Nanobody design against a Hyphomicrobiales ABM domain-containing protein

The target was an ABM domain-containing protein from Hyphomicrobiales, possibly a single domain of it. The modelled site combined helices, strands and loops, with hydrophobic and charged residues.

Target sequence: MQSKVIELVSFSLKPSADPGAFLSDNAAVEAFCRGQEGFVSRRLSRDDNGGWVDCVEWESMEAAQAAAKAIGKAEGVGPWLAAIDMDGLAMRHLTVQAAL

Starting nanobody (VHH): QVQLVESGGGVVQPGRSLRLSCAASGSSTVFGYMGWYRQAPGKQRELVASINVFSDKTNYADSVKGRFTISRDNSKNTMYLQMNSLKPEDTAVYYCYAPELNWFNPNSEDGETYWGQGTQVTVSS

Computed backbone of the complex, before any changes:
Amino acid sequence: MQSKVIELVSFSLKPSADPGAFLSDNAAVEAFCRGQEGFVSRRLSRDDNGGWVDCVEWESMEAAQAAAKAIGKAEGVGPWLAAIDMDGLAMRHLTVQAAL
Amino acid sequence: QVQLVESGGGVVQPGRSLRLSCAASGSSTVFGYMGWYRQAPGKQRELVASINVFSDKTNYADSVKGRFTISRDNSKNTMYLQMNSLKPEDTAVYYCYAPELNWFNPNSEDGETYWGQGTQVTVSS
Repeated sequence: MQSKVIELVSFSLKPSADPGAFLSDNAAVEAFCRGQEGFVSRRLSRDDNGGWVDCVEWESMEAAQAAAKAIGKAEGVGPWLAAIDMDGLAMRHLTVQAAL
Repeated sequence: QVQLVESGGGVVQPGRSLRLSCAASGSSTVFGYMGWYRQAPGKQRELVASINVFSDKTNYADSVKGRFTISRDNSKNTMYLQMNSLKPEDTAVYYCYAPELNWFNPNSEDGETYWGQGTQVTVSS
């Protein structure tokens, strides 16, 4: 069994971005993820201070890497990506060591 | 299939201005960076200017700082290079370029690069 990978992305939205529109635009990313080989699960979460975390589980690092190269070509993802303040974005890929 | 299409090249006298445009056509592909390279006869292709699509942060070659301005249209995959105070040394074929987005490093130019066919800029005294 390959080690699963957690992709953990922390970010804020641009000041000009509407969080409601961001959540509506998220449907394109959901469709993208469902079509990706090795996709396991995703949780997009928000705190009280405008911080966001996108937590995605992949079957392998290779699946995460393939998805990272493919997302820019996916239908409709542009507005979702454009809302993110990339200057403050942090991303980690973590190999799962234990799970229930 | 993505195509980058340049326009705005031409022949001008020193001290004059030109504005280059680069439009991405044929898809809704998202790029993290866009920019311009140039190649003068007998020289290697060199970076002129680039812009991060997400932050609008810019980078310029020292030889063009203060004279050239890169910008983009927020609603389109279109960018511009305003070239002021042109010098004979600016004579070159100017190539639009855009690396594919790699989400692992969205603020980098890690992806495979699309190139335009080039537009000639000639500055003659």

Structures and outcomes alike were computed rather than measured, so any effect on binding is at best a plausible estimate. Numbering is sequential along each chain, not an antibody scheme, and all changes were in the binder.

Step 1. F104→N/P106→R changed CDR3, where F104 lay against target M61, A64, Q65, A68 and H93, and P106 against target M86. The variant greatly underperformed the start in silico and could not be placed reliably. Polar side chains probably suited these largely nonpolar surfaces poorly, though neither change was isolated.

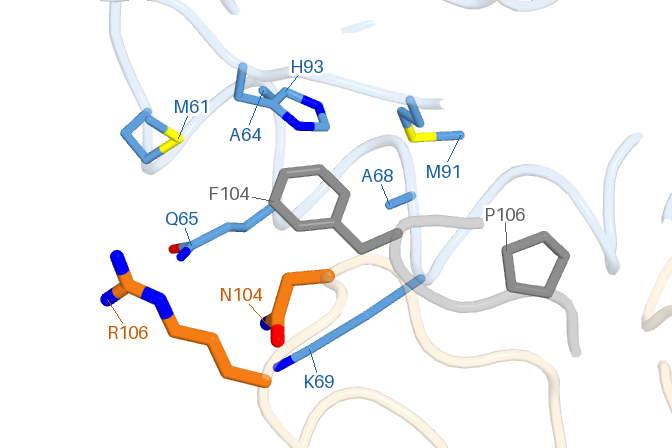
F104→N/P106→R overlaid on the earlier pose, with old side chains gray, new ones orange and target residues, including M61, A68 and H93, blue. Here and below, any dashes link polar atoms that lie close in one sampled model; the text counts only contacts that most of the models share.

Step 2. S55→T added a methyl group to a CDR2 residue that grazed target D87. In silico it fell far below the start. No dependable pose emerged, and the faint original contact did not explain so large a loss.

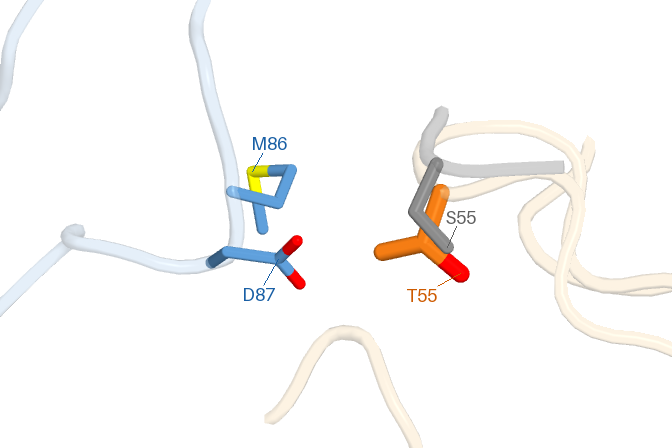
S55→T beside target M86 and D87.

Step 3. T29→D/Y114→Q altered two peripheral residues: T29 in CDR1 brushed target G72 and K73, and Y114 in CDR3 brushed the same lysine. The pair underperformed heavily in silico. Its placement was uncertain, leaving the cause unclear.

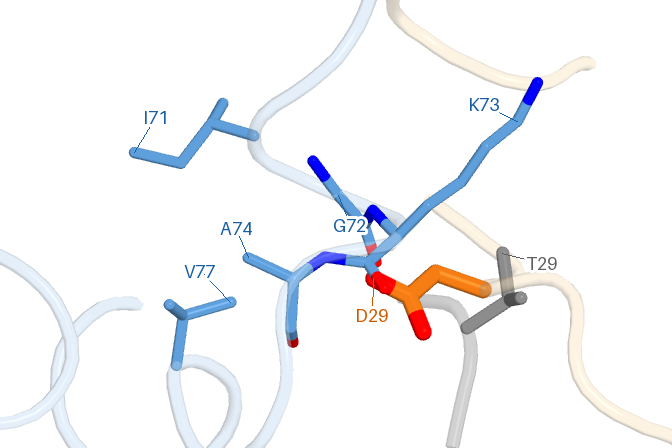
T29→D overlaid on the earlier pose, near target G72 and K73.

Step 4. F54→T/N107→L replaced a CDR2 ring resting on target L81 and M86, and a CDR3 amide hydrogen-bonded to the backbone of target M86. The computed result was far worse than the start, with no credible pose. Losing either the ring's surface or the hydrogen bond could have been responsible.

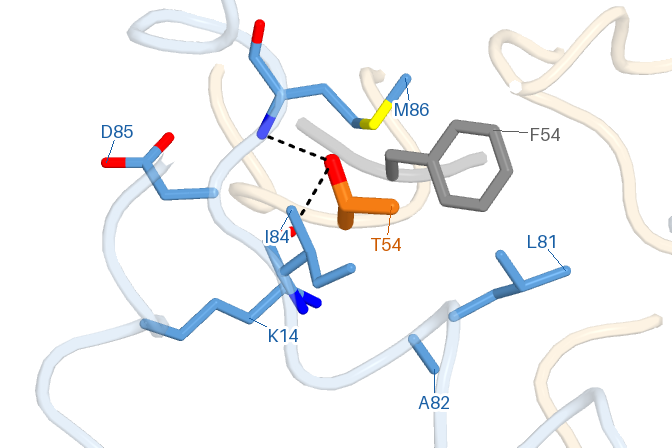
F54→T with target K14, L81 and M86.

Step 5. N102→Y/F104→D changed CDR3 where N102 skimmed target A68 and K69 and F104 covered the adjacent helical patch. The start outperformed this variant by a wide margin in silico. The complex was poorly defined, plausibly because burying aspartate's charge in place of a phenyl ring is costly.

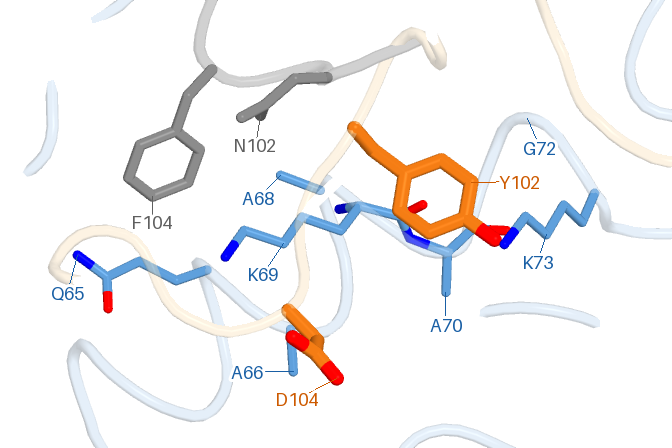
N102→Y/F104→D overlaid on the earlier pose, near target Q65, A68 and K69.

Step 6. S28→T/F54→R changed a CDR1 serine lightly touching target G72, A74 and E75, along with the ring on target L81 and M86. It underperformed severely in silico and found no convincing pose. Arginine was probably a poor match for those hydrophobic side chains, although T28 may have contributed.

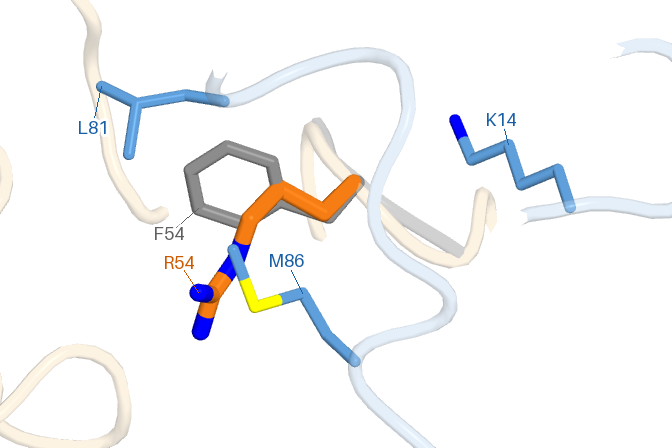
F54→R overlaid on the earlier pose, near target K14, L81 and M86.

Step 7. N52→H/K57→R changed CDR2, where N52 had no consistent target contact and K57 formed a salt bridge with target D87. This design outperformed the start in silico and became the current lead. H52 just reached target M86, and R57 kept the bridge. Arginine's broad guanidinium group may have paired better with the carboxylate, but the two effects were not separated.

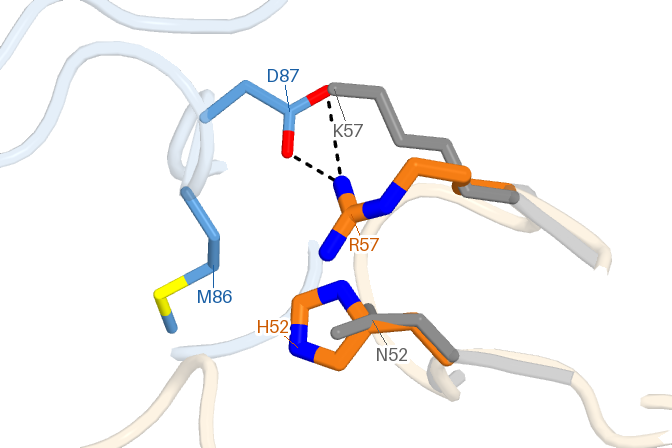
N52→H/K57→R with target M86 and D87.

Step 8. L101→F/N107→F put two rings into CDR3. In the current lead, L101 touched target L81, while N107 lay against target M86 and hydrogen-bonded to its backbone. The variant outperformed that lead in silico, and both changes were carried forward. F101 contacted target I71 and L81, and F107 gave up the hydrogen bond but covered target M86 and D87. Binder F54 gained target A82, and binder W103 exchanged target I71 for V9. Broader hydrophobic coverage probably explained the joint gain.

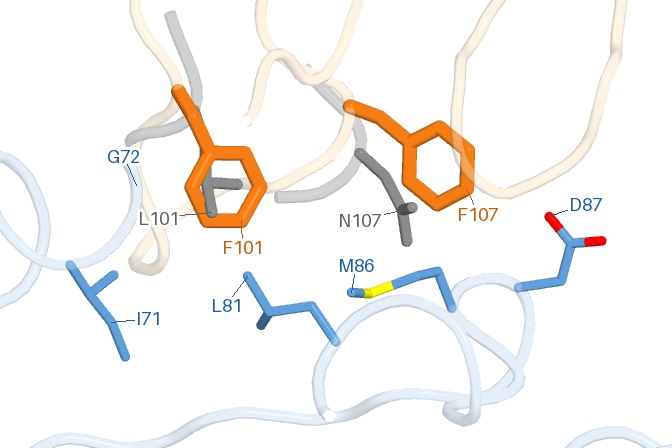
L101→F/N107→F with target I71, L81, M86 and D87.

Step 9. S55→T was applied to the current lead, whose serine still only grazed target D87. The variant outperformed it in silico and took its place. T55 remained a marginal contact, while binder W103 gained target I84 and binder F107 lost target D87. Given the large loss in step 2, threonine's effect apparently depended on the intervening changes, perhaps through loop shape.

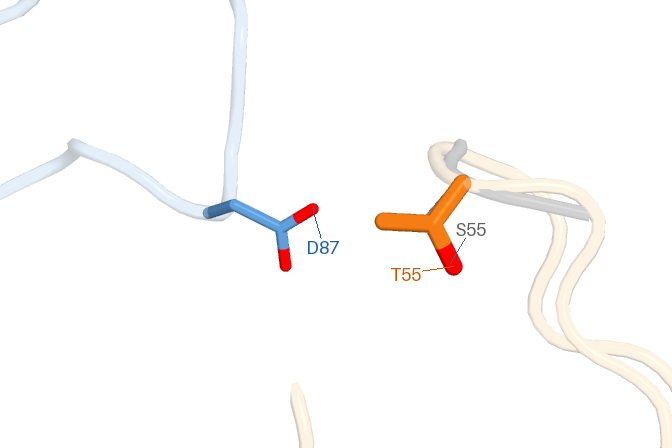
S55→T beside target D87.

Step 10. F54→H exchanged the ring lying on target L81, A82 and M86, at a residue whose backbone hydrogen-bonded to target K14. It underperformed the current lead in silico. H54 kept all but the A82 contact, and binder T55 settled against target D87. The smaller, more polar ring probably covered this hydrophobic patch less well, consistent with steps 4 and 6.

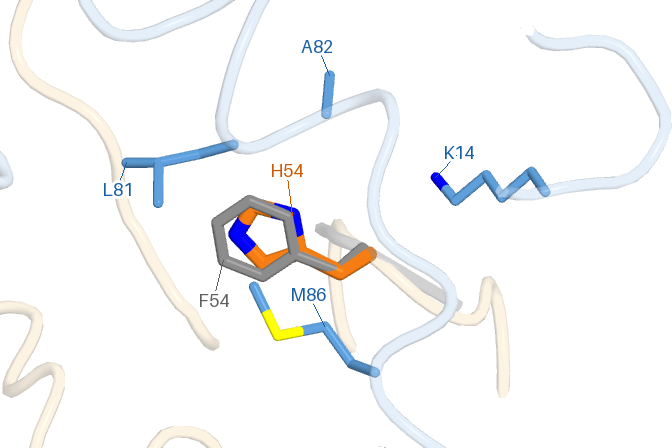
F54→H with target K14, L81, A82 and M86.

Step 11. V30→I/F101→Y enlarged two residues on target L81; V30 in CDR1 also met target G72, and F101 met target I71. The pair fell far short of the current lead in silico. I30 kept a backbone hydrogen bond with target G72 but shifted to V77 and G78, and Y101 lay on target I71 and G72. Neither retained L81, and binder W103 lost target W80 and I84. Extra bulk or the new hydroxyl may have unsettled the central packing.

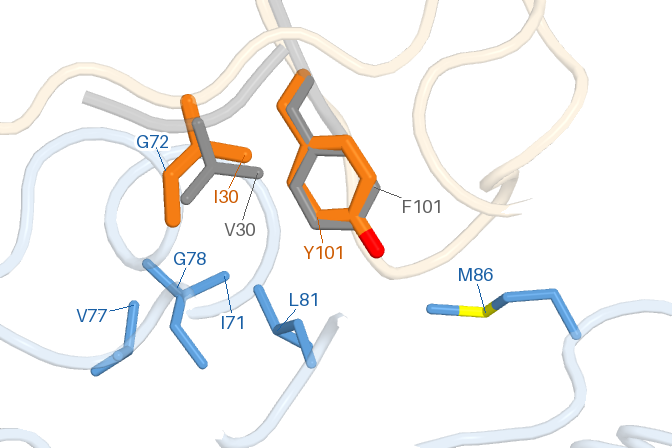
V30→I/F101→Y with target I71, G72, V77 and L81.

Step 12. N102→Q/Y114→W enlarged CDR3 residues with only glancing contacts, N102 to target A68 and K69, and Y114 to target K73. In silico, the variant underperformed. W114 leaned on target K73, but Q102 had no stable partner, binder W103 lost target M86, and binder F104 lost target M61. The gain at the rim apparently did not repay those central losses.

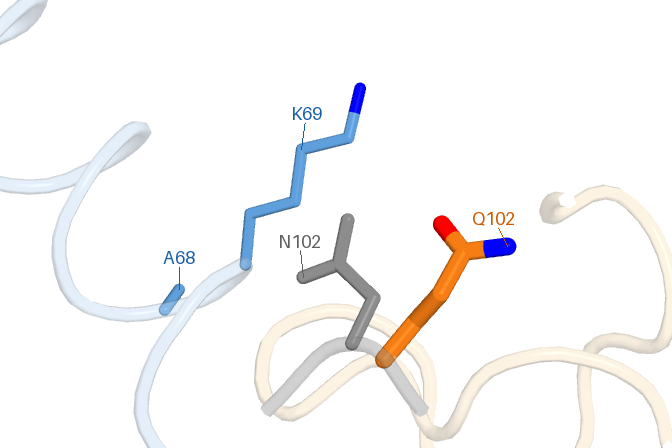
N102→Q near target A68 and K69.

Step 13. E100→Y/F104→V replaced the CDR3 glutamate salt-bridged to target K73 and the ring between target M61, A68 and H93. The design greatly underperformed the current lead in silico, without a trustworthy pose. Tyrosine could not supply the charge, and valine was probably too small for the patch; either might have accounted for the drop.

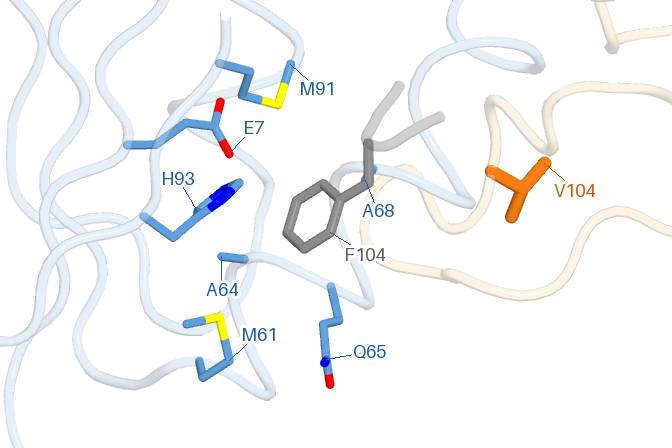
F104→V overlaid on the earlier pose, near target M61, A68 and H93.

Step 14. F101→L/P106→L changed the ring on target I71 and L81 and the proline on target M86. The current lead outperformed this variant in silico. L101 kept only L81, and binder W103 lost target W80 and I84. Gains included L106 reaching target L89 and binder E112 forming a salt bridge with target K73. Losing the ring or proline's rigidity presumably outweighed them.

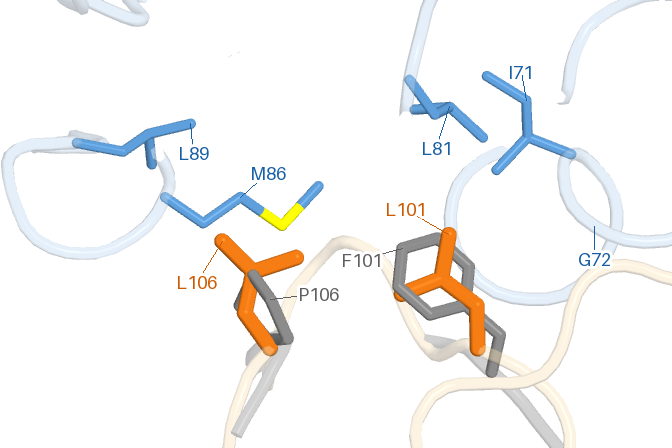
F101→L/P106→L with target I71, L81, M86 and L89.

Step 15. V30→W replaced the valine that sat against target G72 and L81. In silico, this single change underperformed by a large margin. The backbone hydrogen bond to G72 survived, but the side chain moved to target G78 and A82. The indole was probably too bulky for the space valine had occupied.

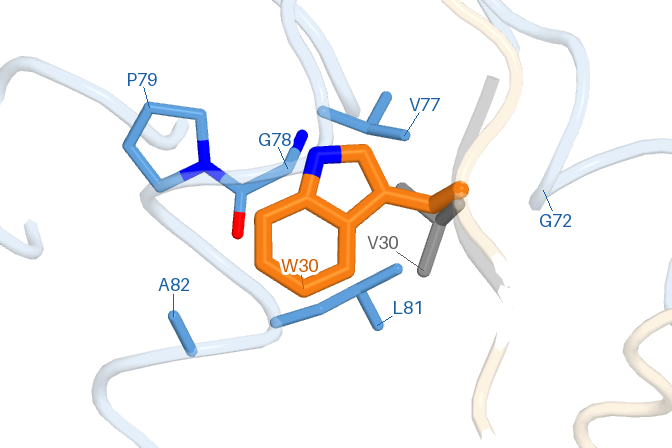
V30→W with target G72, G78, L81 and A82.

Step 16. V30→H/R57→H changed that same valine and the arginine bridged to target D87. The variant roughly matched the current lead in silico and was not kept. H30 left target L81 but held G72, touched V77 and hydrogen-bonded to the A74 backbone. H57 lay against target D87 and hydrogen-bonded to it. Binder T55 and E100 added packing, while binder W103 lost target M86. The new contacts may have balanced the lost packing and salt bridge.

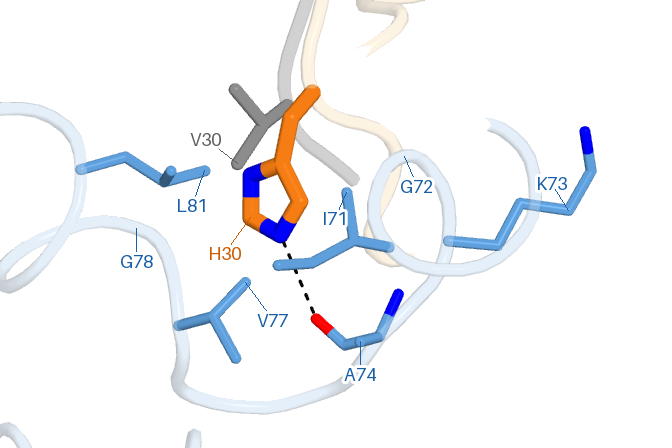
V30→H with target G72, A74, V77 and L81.

Step 17. S28→D/P106→E introduced acids where serine rested on target E75 and proline on target M86. The pair underperformed the current lead in silico. D28 sat close to the like-charged E75, and E106 hardly reached M86. Binder F107 also lost M86 and binder W103 lost target I84, although binder F101 gained target G72. Charge repulsion and poorer hydrophobic packing were both plausible causes.

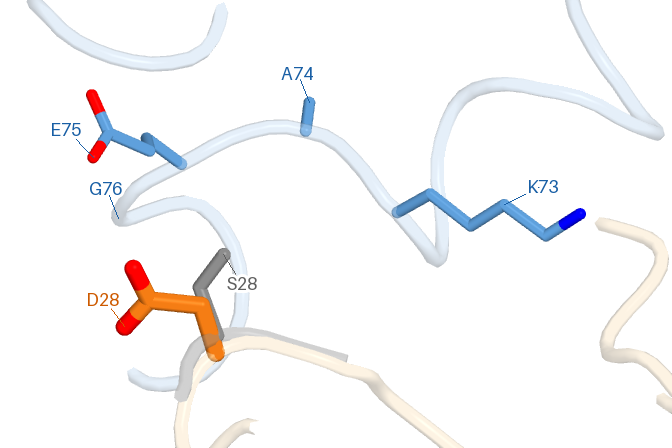
S28→D near target K73, A74, E75 and G76.

The best design was the lead from step 9, carrying N52→H/S55→T/K57→R/L101→F/N107→F. It far outperformed the start in silico, and its interface was predicted with confidence.

Final sequence: QVQLVESGGGVVQPGRSLRLSCAASGSSTVFGYMGWYRQAPGKQRELVASIHVFTDRTNYADSVKGRFTISRDNSKNTMYLQMNSLKPEDTAVYYCYAPEFNWFNPFSEDGETYWGQGTQVTVSS

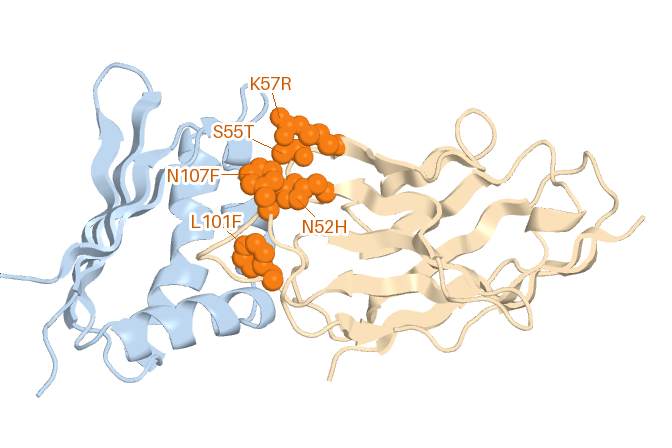
The final complex, with the target pale blue, the binder pale orange and side chains differing from the start as orange spheres.

The predictions favored aromatic coverage of the target's hydrophobic surface. Binder W103, never varied, sat at the center, contacting target V9, A68, I71, W80, L81, I84, M86, L89 and M91 and hydrogen-bonding to E7 and the A68 backbone. Around it, the preferred binder had phenylalanine at 54 and 101 over target L81, at 104 on the helical patch, and at 107 beside P106 over target M86.

At the rim, the predictions favored complementary charges, with binder E100 facing target K73 and binder R57 facing target D87. Compact valine suited binder position 30, though histidine was tolerated alongside H57, and threonine helped at 55 only after other changes. The designs to avoid, by these predictions, had polar or smaller residues at binder 54 or 104, tryptophan at 30, a replacement for P106, an acid beside target E75, or peripheral contacts gained at the expense of the center. Several of those cautions rested only on paired changes.